Scientist: The target is a DNA-binding protein from Gammaproteobacteria.

Target sequence: MELIEDRAKLLIKKAGIDNLARSSKIGNSRWKAVLYKGVRMSTNELEVVKKLYPQYSLWLICGDIAPETGQTSPQYDEVNSKLDSHAEG

Starting minibinder: DSDSEEERRERRKALIELALKFITFVYDRADLSLEVIEKFGALMSEFRSDPSAASSAYESAMQLLQKNLEGEDLEKAEELLRAILKAASA

All structures and outcomes here come from computation, and none has been measured.

For the first step, what does G41F in the binder do?

Colleague: It scores below the starting design, which remains the running best. G41, on the binder's second helix, just grazes target I61 and C62. With phenylalanine there, the complex has no reliable predicted arrangement. Glycine has no side chain, so I infer that the helix lies too close to the target to admit a ring.

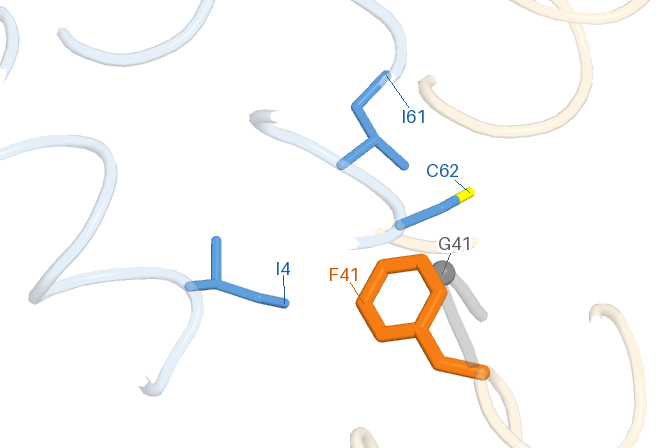
Binder G41F beside target I4, I61 and C62, with the old side chain gray, the new one orange and target residues blue. Only one of the repeated predictions is pictured each time, with dashes for its possible hydrogen bonds; some don't hold up in repeat predictions, and the text doesn't count them.

Scientist: What about E38Y, M44W, S45Q and R48V together?

Colleague: That set is predicted to bind worse and is dropped. All four lie on helix 2. Binder E38 rests against target L3 and I4 and hydrogen-bonds to the I4 backbone, while binder R48 meets target L58 and forms a salt bridge with D64. Binder M44 and S45 make only glancing contact. The variant cannot be placed with confidence, and no single swap can be blamed.

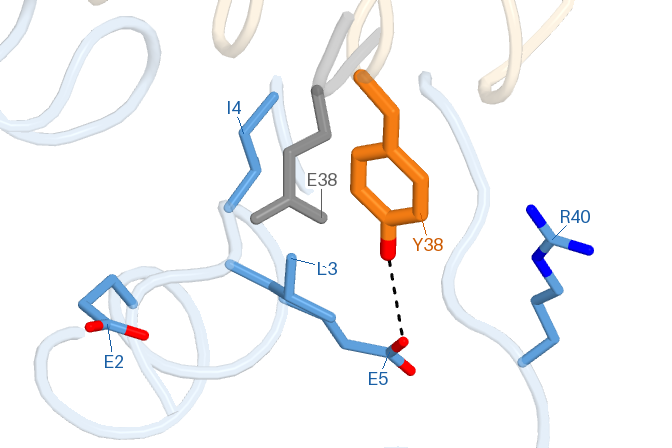
Binder E38Y with target E2, L3, I4, E5 and R40.

Scientist: How does K13Q fare?

Colleague: It scores about level with the running best, so K13 stays. On binder helix 1, the lysine lies against target T69, and glutamine touches both E68 and T69. The positive charge seems to matter little, even with a target glutamate nearby.

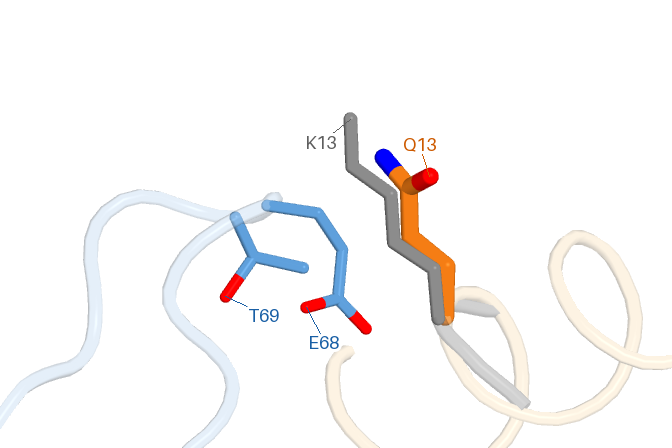
Binder K13Q with target E68 and T69, the old binder laid onto the new pose.

Scientist: And I23L?

Colleague: Predicted binding is essentially unchanged, and I23 is retained. Either side chain reaches from helix 1 to target I61. In the variant, binder Y27 also touches target E47 and hydrogen-bonds to its backbone, and binder L34 meets target T43, but these additions bring no clear benefit.

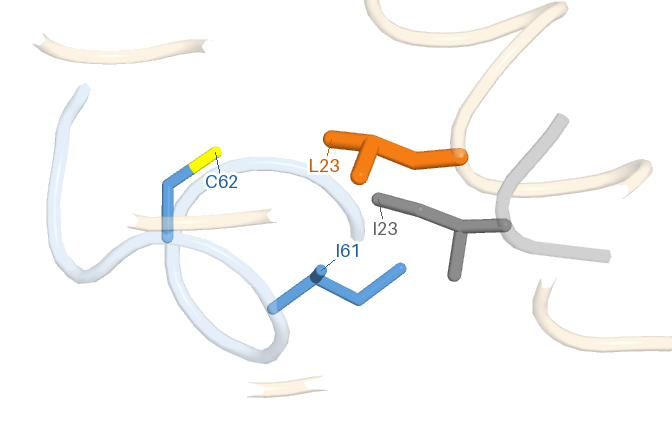
Binder I23L next to target I61 and C62.

Scientist: What happens with G41A?

Colleague: It is neither superior nor inferior by the score, so glycine stays. Alanine's methyl group settles against target I61, which glycine only brushed. Compared with the phenylalanine result, this suggests there is room for a very small side chain, though little reward for adding one.

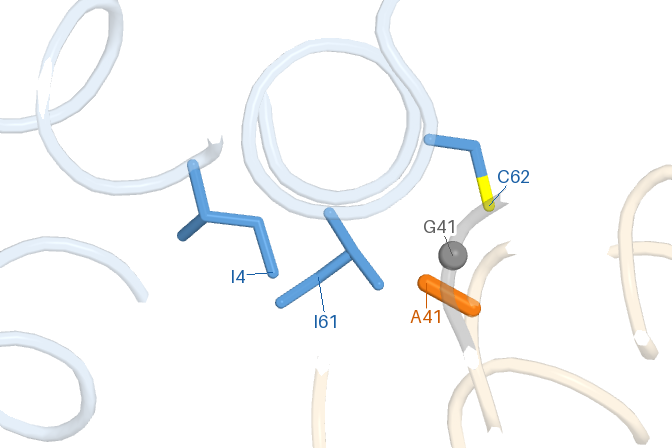
Binder G41A with target I4, I61 and C62.

Scientist: The next step pairs Y27V with K76R. What is the result?

Colleague: It scores far above the running best, and both swaps carry forward. On binder helix 1, Y27 lay against target T43, L46 and I61, whereas valine meets L46 and E47. Binder I23 gains target C62 and binder I37 gains target I61, although binder I16 loses target L58.

Position 76, on binder helix 4, has no lasting target contact before or after. A compact valine may let the helices seat better on the hydrophobic patch than the long tyrosine did, but the two swaps are not separated here.

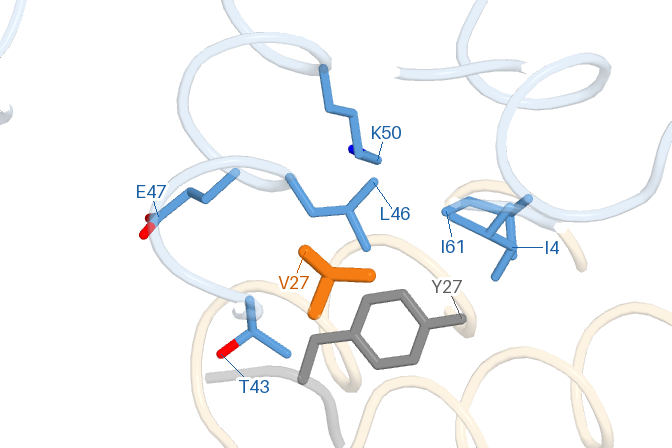
Binder Y27V among target I4, T43, L46, E47, K50 and I61.

Scientist: How does I23L behave in this new background?

Colleague: Again it scores about the same as the running best and is not adopted. Isoleucine now touches target I61 and C62, while leucine keeps only I61. The position appears to accept either shape of hydrophobic side chain.

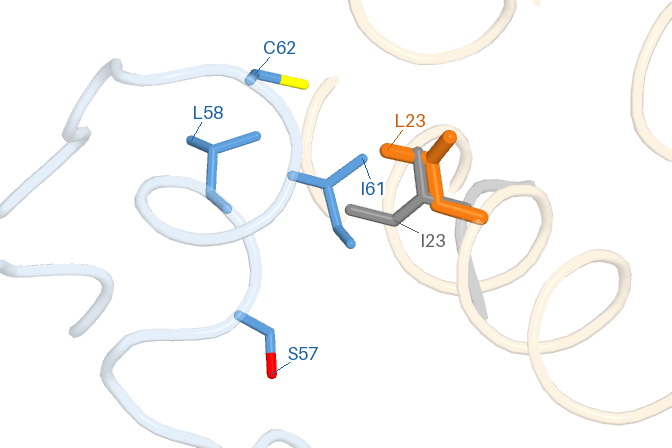
Binder I23L with target S57, L58, I61 and C62.

Scientist: What do K13E, I23A, L34E and G41L do as a group?

Colleague: They are predicted to bind far worse and are discarded. No dependable bound structure emerges, so I can only reason from the old contacts. Binder K13 was against target E68 and T69, and binder L34 against target E5, M41 and L46, so each new glutamate could face a like charge. Alanine would offer less to target I61 and C62, and leucine at binder position 41 could crowd that same pair. Any of these might contribute.

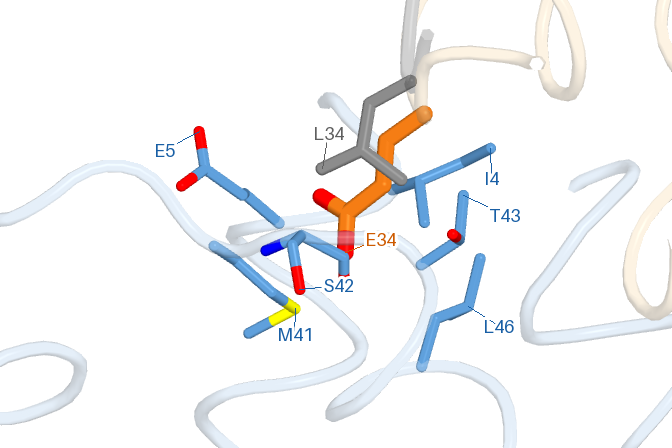
Binder L34E with target E5, M41, L46 and neighbors, the variant laid onto the earlier design's pose.

Scientist: And V27I, E38L and G41V?

Colleague: That variant is far inferior by the score, and the running best stands. Beforehand, binder V27 touched target L46 and E47, and binder E38 hydrogen-bonded to the backbone of target I4. Leucine's side chain cannot make that bond, and the other swaps add bulk where space may be short. The new placement is too uncertain to tell these causes apart.

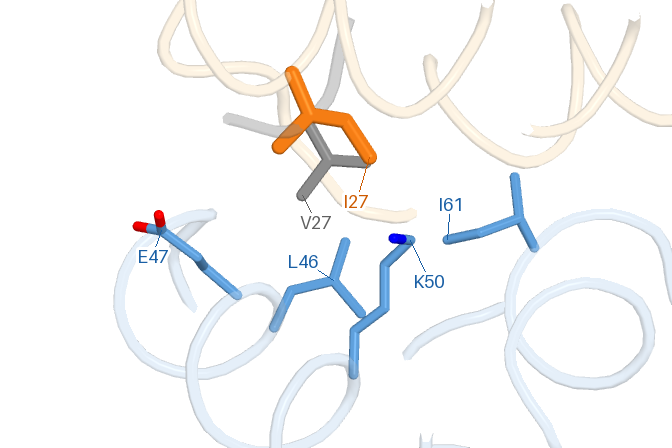
Binder V27I with target L46, E47, K50 and I61, the variant laid onto the earlier design's pose.

Scientist: What comes of T24D, L34V and E38Q?

Colleague: The trio is predicted to bind better and becomes the running best. Binder T24 hydrogen-bonded to target K50. Aspartate makes a salt bridge instead, and binder D28, a helical turn away, gains one to the same lysine. At binder position 34, contact shifts from target E5, M41 and L46 to S42 and T43. Binder Q38 preserves the contacts with target L3 and I4, including the backbone hydrogen bond, while removing a negative charge near the target's acidic N-terminus.

Binder I16 and I23 also pick up target L58, while binder L20 loses target S57 and binder I23 loses target C62. Better charge matching is a plausible explanation, but the credit belongs to the set.

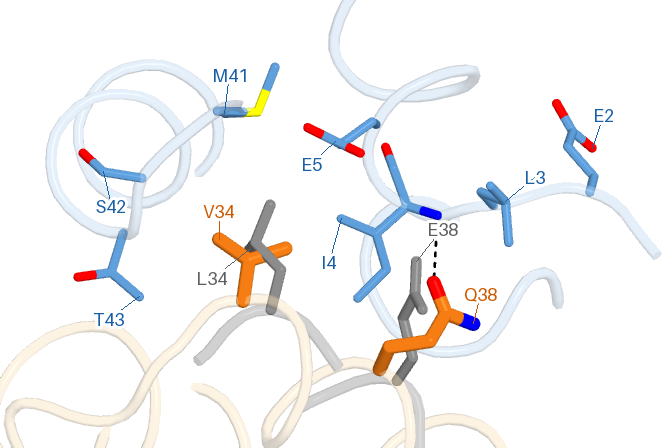
Binder L34V and E38Q with target L3, I4, E5, M41, S42 and T43.

Scientist: How about I16V with L20Y?

Colleague: This pair scores far below the running best and is rejected. On helix 1, binder I16 touched target L58, A66 and T69, and the shorter valine loses L58. Binder L20 touched target L58 and Q71, while tyrosine meets S57 instead. Binder V27 also loses target L46. Both swapped positions thus give up target L58, suggesting that covering this leucine matters, although their separate effects are unknown.

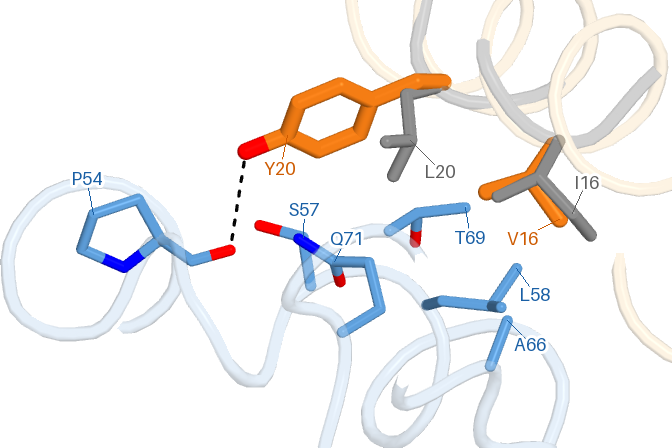
Binder I16V and L20Y with target P54, S57, L58, A66, T69 and Q71.

Scientist: What about a step combining L20N, L32F, V34S and R48Y?

Colleague: Predicted binding is much worse, so none is kept. Polar side chains replace binder L20, which lay against target L58 and Q71, and binder V34, which lay against target S42 and T43. Tyrosine cannot reproduce binder R48's salt bridge to target D64, and binder L32 had only skimmed target T43. Lost hydrophobic contact may be responsible, but there is no trustworthy model of this complex to check.

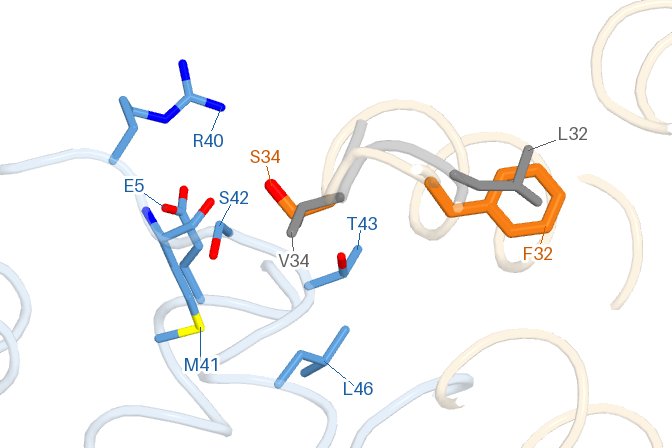
Binder V34S and L32F with target M41, S42, T43 and neighbors, the variant laid onto the earlier design's pose.

Scientist: And V27S with G41L?

Colleague: By the score it is far inferior, and it is set aside. Binder V27 was nestled among target L46, E47, K50 and I61, where serine would supply less nonpolar surface. Leucine again adds bulk opposite target I61 and C62. The binding arrangement is unresolved, so either swap could be responsible, though every variant so far with more than alanine at binder position 41 has scored lower.

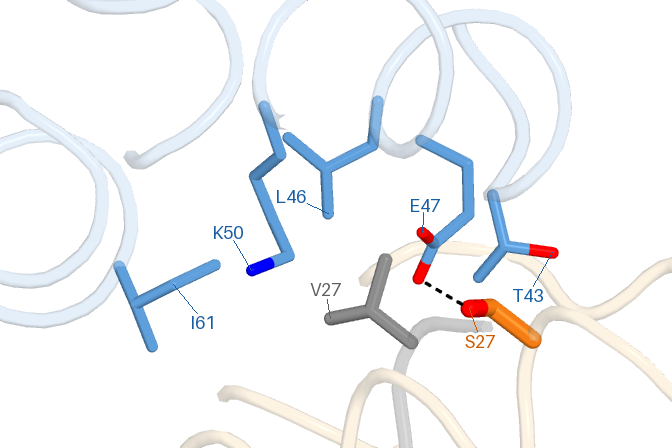
Binder V27S among target T43, L46, E47, K50 and I61.

Scientist: What do L32F and S45T give?

Colleague: They score on a par with the running best, which stays. In the binder's loop, F32 makes a backbone hydrogen bond to target T43, which leucine hardly reached. On helix 2, binder S45 hydrogen-bonded to target D64, whereas threonine only brushes C62 and D64. The gain and loss may cancel, or both may be minor.

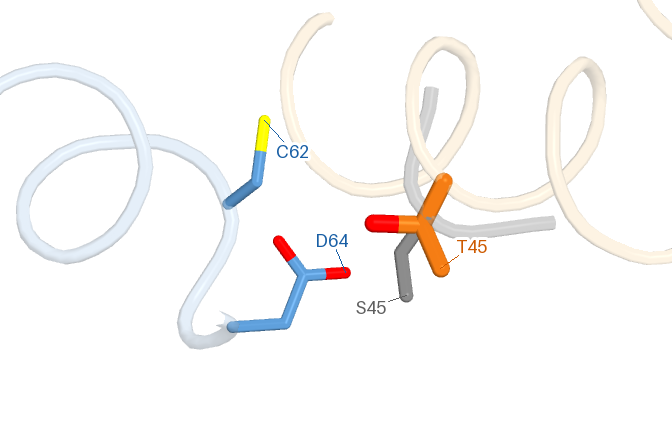
Binder S45T beside target C62 and D64.

Scientist: What does R48I do alone?

Colleague: It is superior by the score and joins the running best. Arginine lay against target D64 and formed a salt bridge with it. Isoleucine gives that up and only lightly touches target L58 and D64, while binder I23 regains target C62. These contacts do not fully explain the gain. Perhaps a compact hydrophobic residue suits the edge of the target's L58 patch better than a flexible, charged one. The earlier valine and tyrosine here came with other swaps, so they do not test that idea.

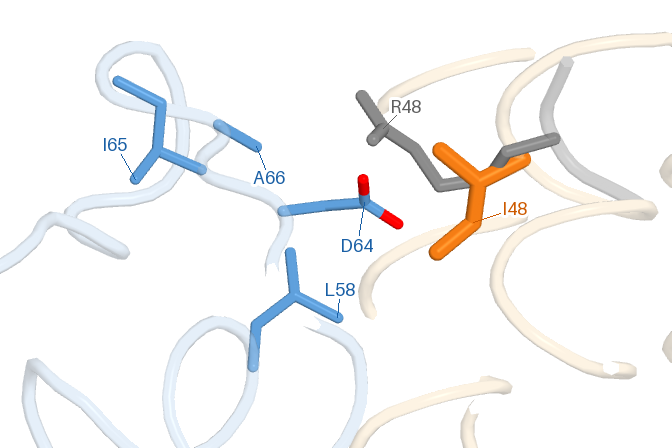
Binder R48I with target L58, D64, I65 and A66.

Scientist: How do R12F, I23L and F47I fare?

Colleague: They are predicted to bind about as well as the running best and are not carried forward. On helix 1, binder R12 had a salt bridge to target E68 and a hydrogen bond to the backbone of target I65. Phenylalanine instead lies against target A66, E68 and T69. Binder L23 keeps target I61 and C62 but loses L58, and binder position 47 makes no persistent contact either way. Elsewhere, binder V27 loses target I61, and binder D28 loses target E47 and its bridge to K50.

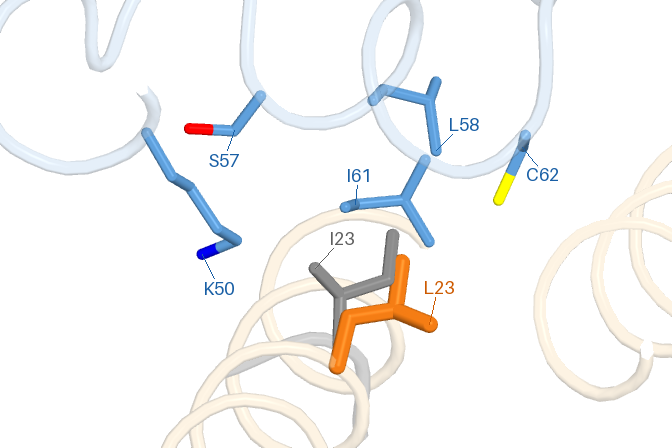
Binder I23L with target K50, S57, L58, I61 and C62.

Scientist: And R12F with D1S, F40L and E70S?

Colleague: This combination scores above the running best, and all four swaps are kept. Binder F12 again trades arginine's polar bonds for surface contact, here with target A66 and E68. Binder positions 1 and 70, in loops, and 40, on helix 2, have no stable contact with the target before or after. Although only R12F is at the interface, it also appeared in the preceding neutral set, so the contacts alone cannot assign the gain.

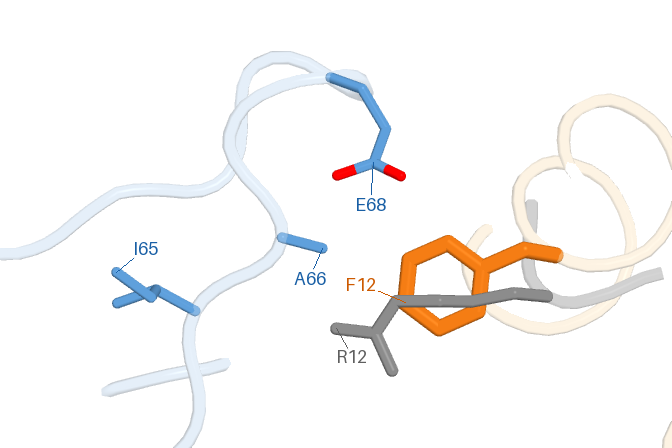
Binder R12F beside target I65, A66 and E68.

Scientist: What is the effect of V27D?

Colleague: It is predicted to bind worse, so valine stays. Aspartate still touches target E47 and K50 and forms a salt bridge to K50, but it loses valine's contacts with target L46 and I61. Binder D28 meanwhile loses target E47 and its own bridge to K50. The swap seems merely to move a salt bridge while sacrificing hydrophobic contact.

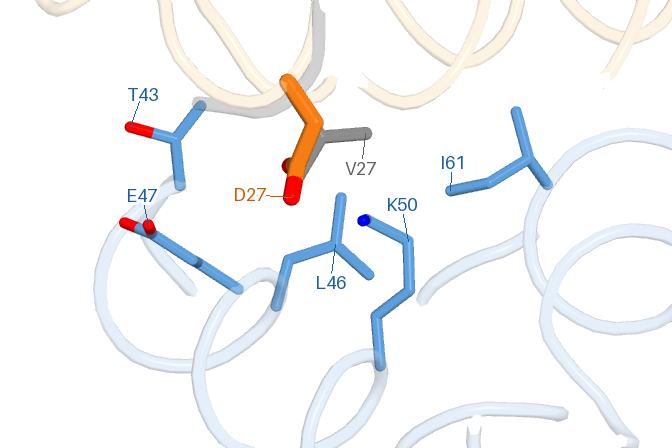
Binder V27D among target T43, L46, E47, K50 and I61.

Scientist: Which design is best overall?

Colleague: The one carrying D1S, R12F, T24D, Y27V, L34V, E38Q, F40L, R48I, E70S and K76R. It scores far above the start, and its interface is predicted with confidence.

Final sequence: SSDSEEERRERFKALIELALKFIDFVVDRADLSVEVIQKLGALMSEFISDPSAASSAYESAMQLLQKNLSGEDLERAEELLRAILKAASA

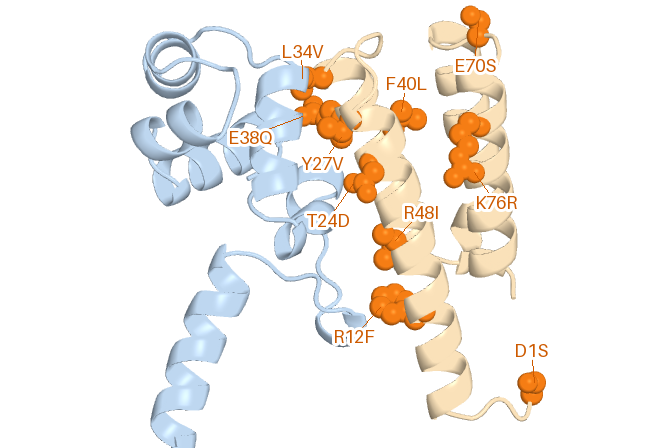
The whole final complex, with the target pale blue, the binder pale orange and side chains that differ from the start as orange spheres.

Scientist: So what does this target want from a binder?

Colleague: The predictions favor aliphatic side chains from two helices covering target I4, L46, L58, I61 and C62. Binder I16, L20, I23 and I48 gather around target L58, binder V27 and I37 share target L46 and I61, and binder M44 meets target C62. Binder position 23 accepts leucine as well as isoleucine, while 41 is best kept to glycine or alanine.

Around that center, they favor matched polar partners: acidic binder D24 and D28 for target K50, binder Q38 for the backbone of target I4, and binder S45 for target D64. At the edges, binder V34 meets target S42 and T43, and binder F12 and K13 cover target A66, E68 and T69, though none of these is shown to help individually.

The predictions argue against bulk at binder position 41 and aspartate at 27, and less directly against tyrosine at 27 or swaps at 16 and 20 that uncover target L58. A salt bridge is not automatically a gain: predicted binding improves when binder position 48 gives one up and worsens when position 27 acquires one.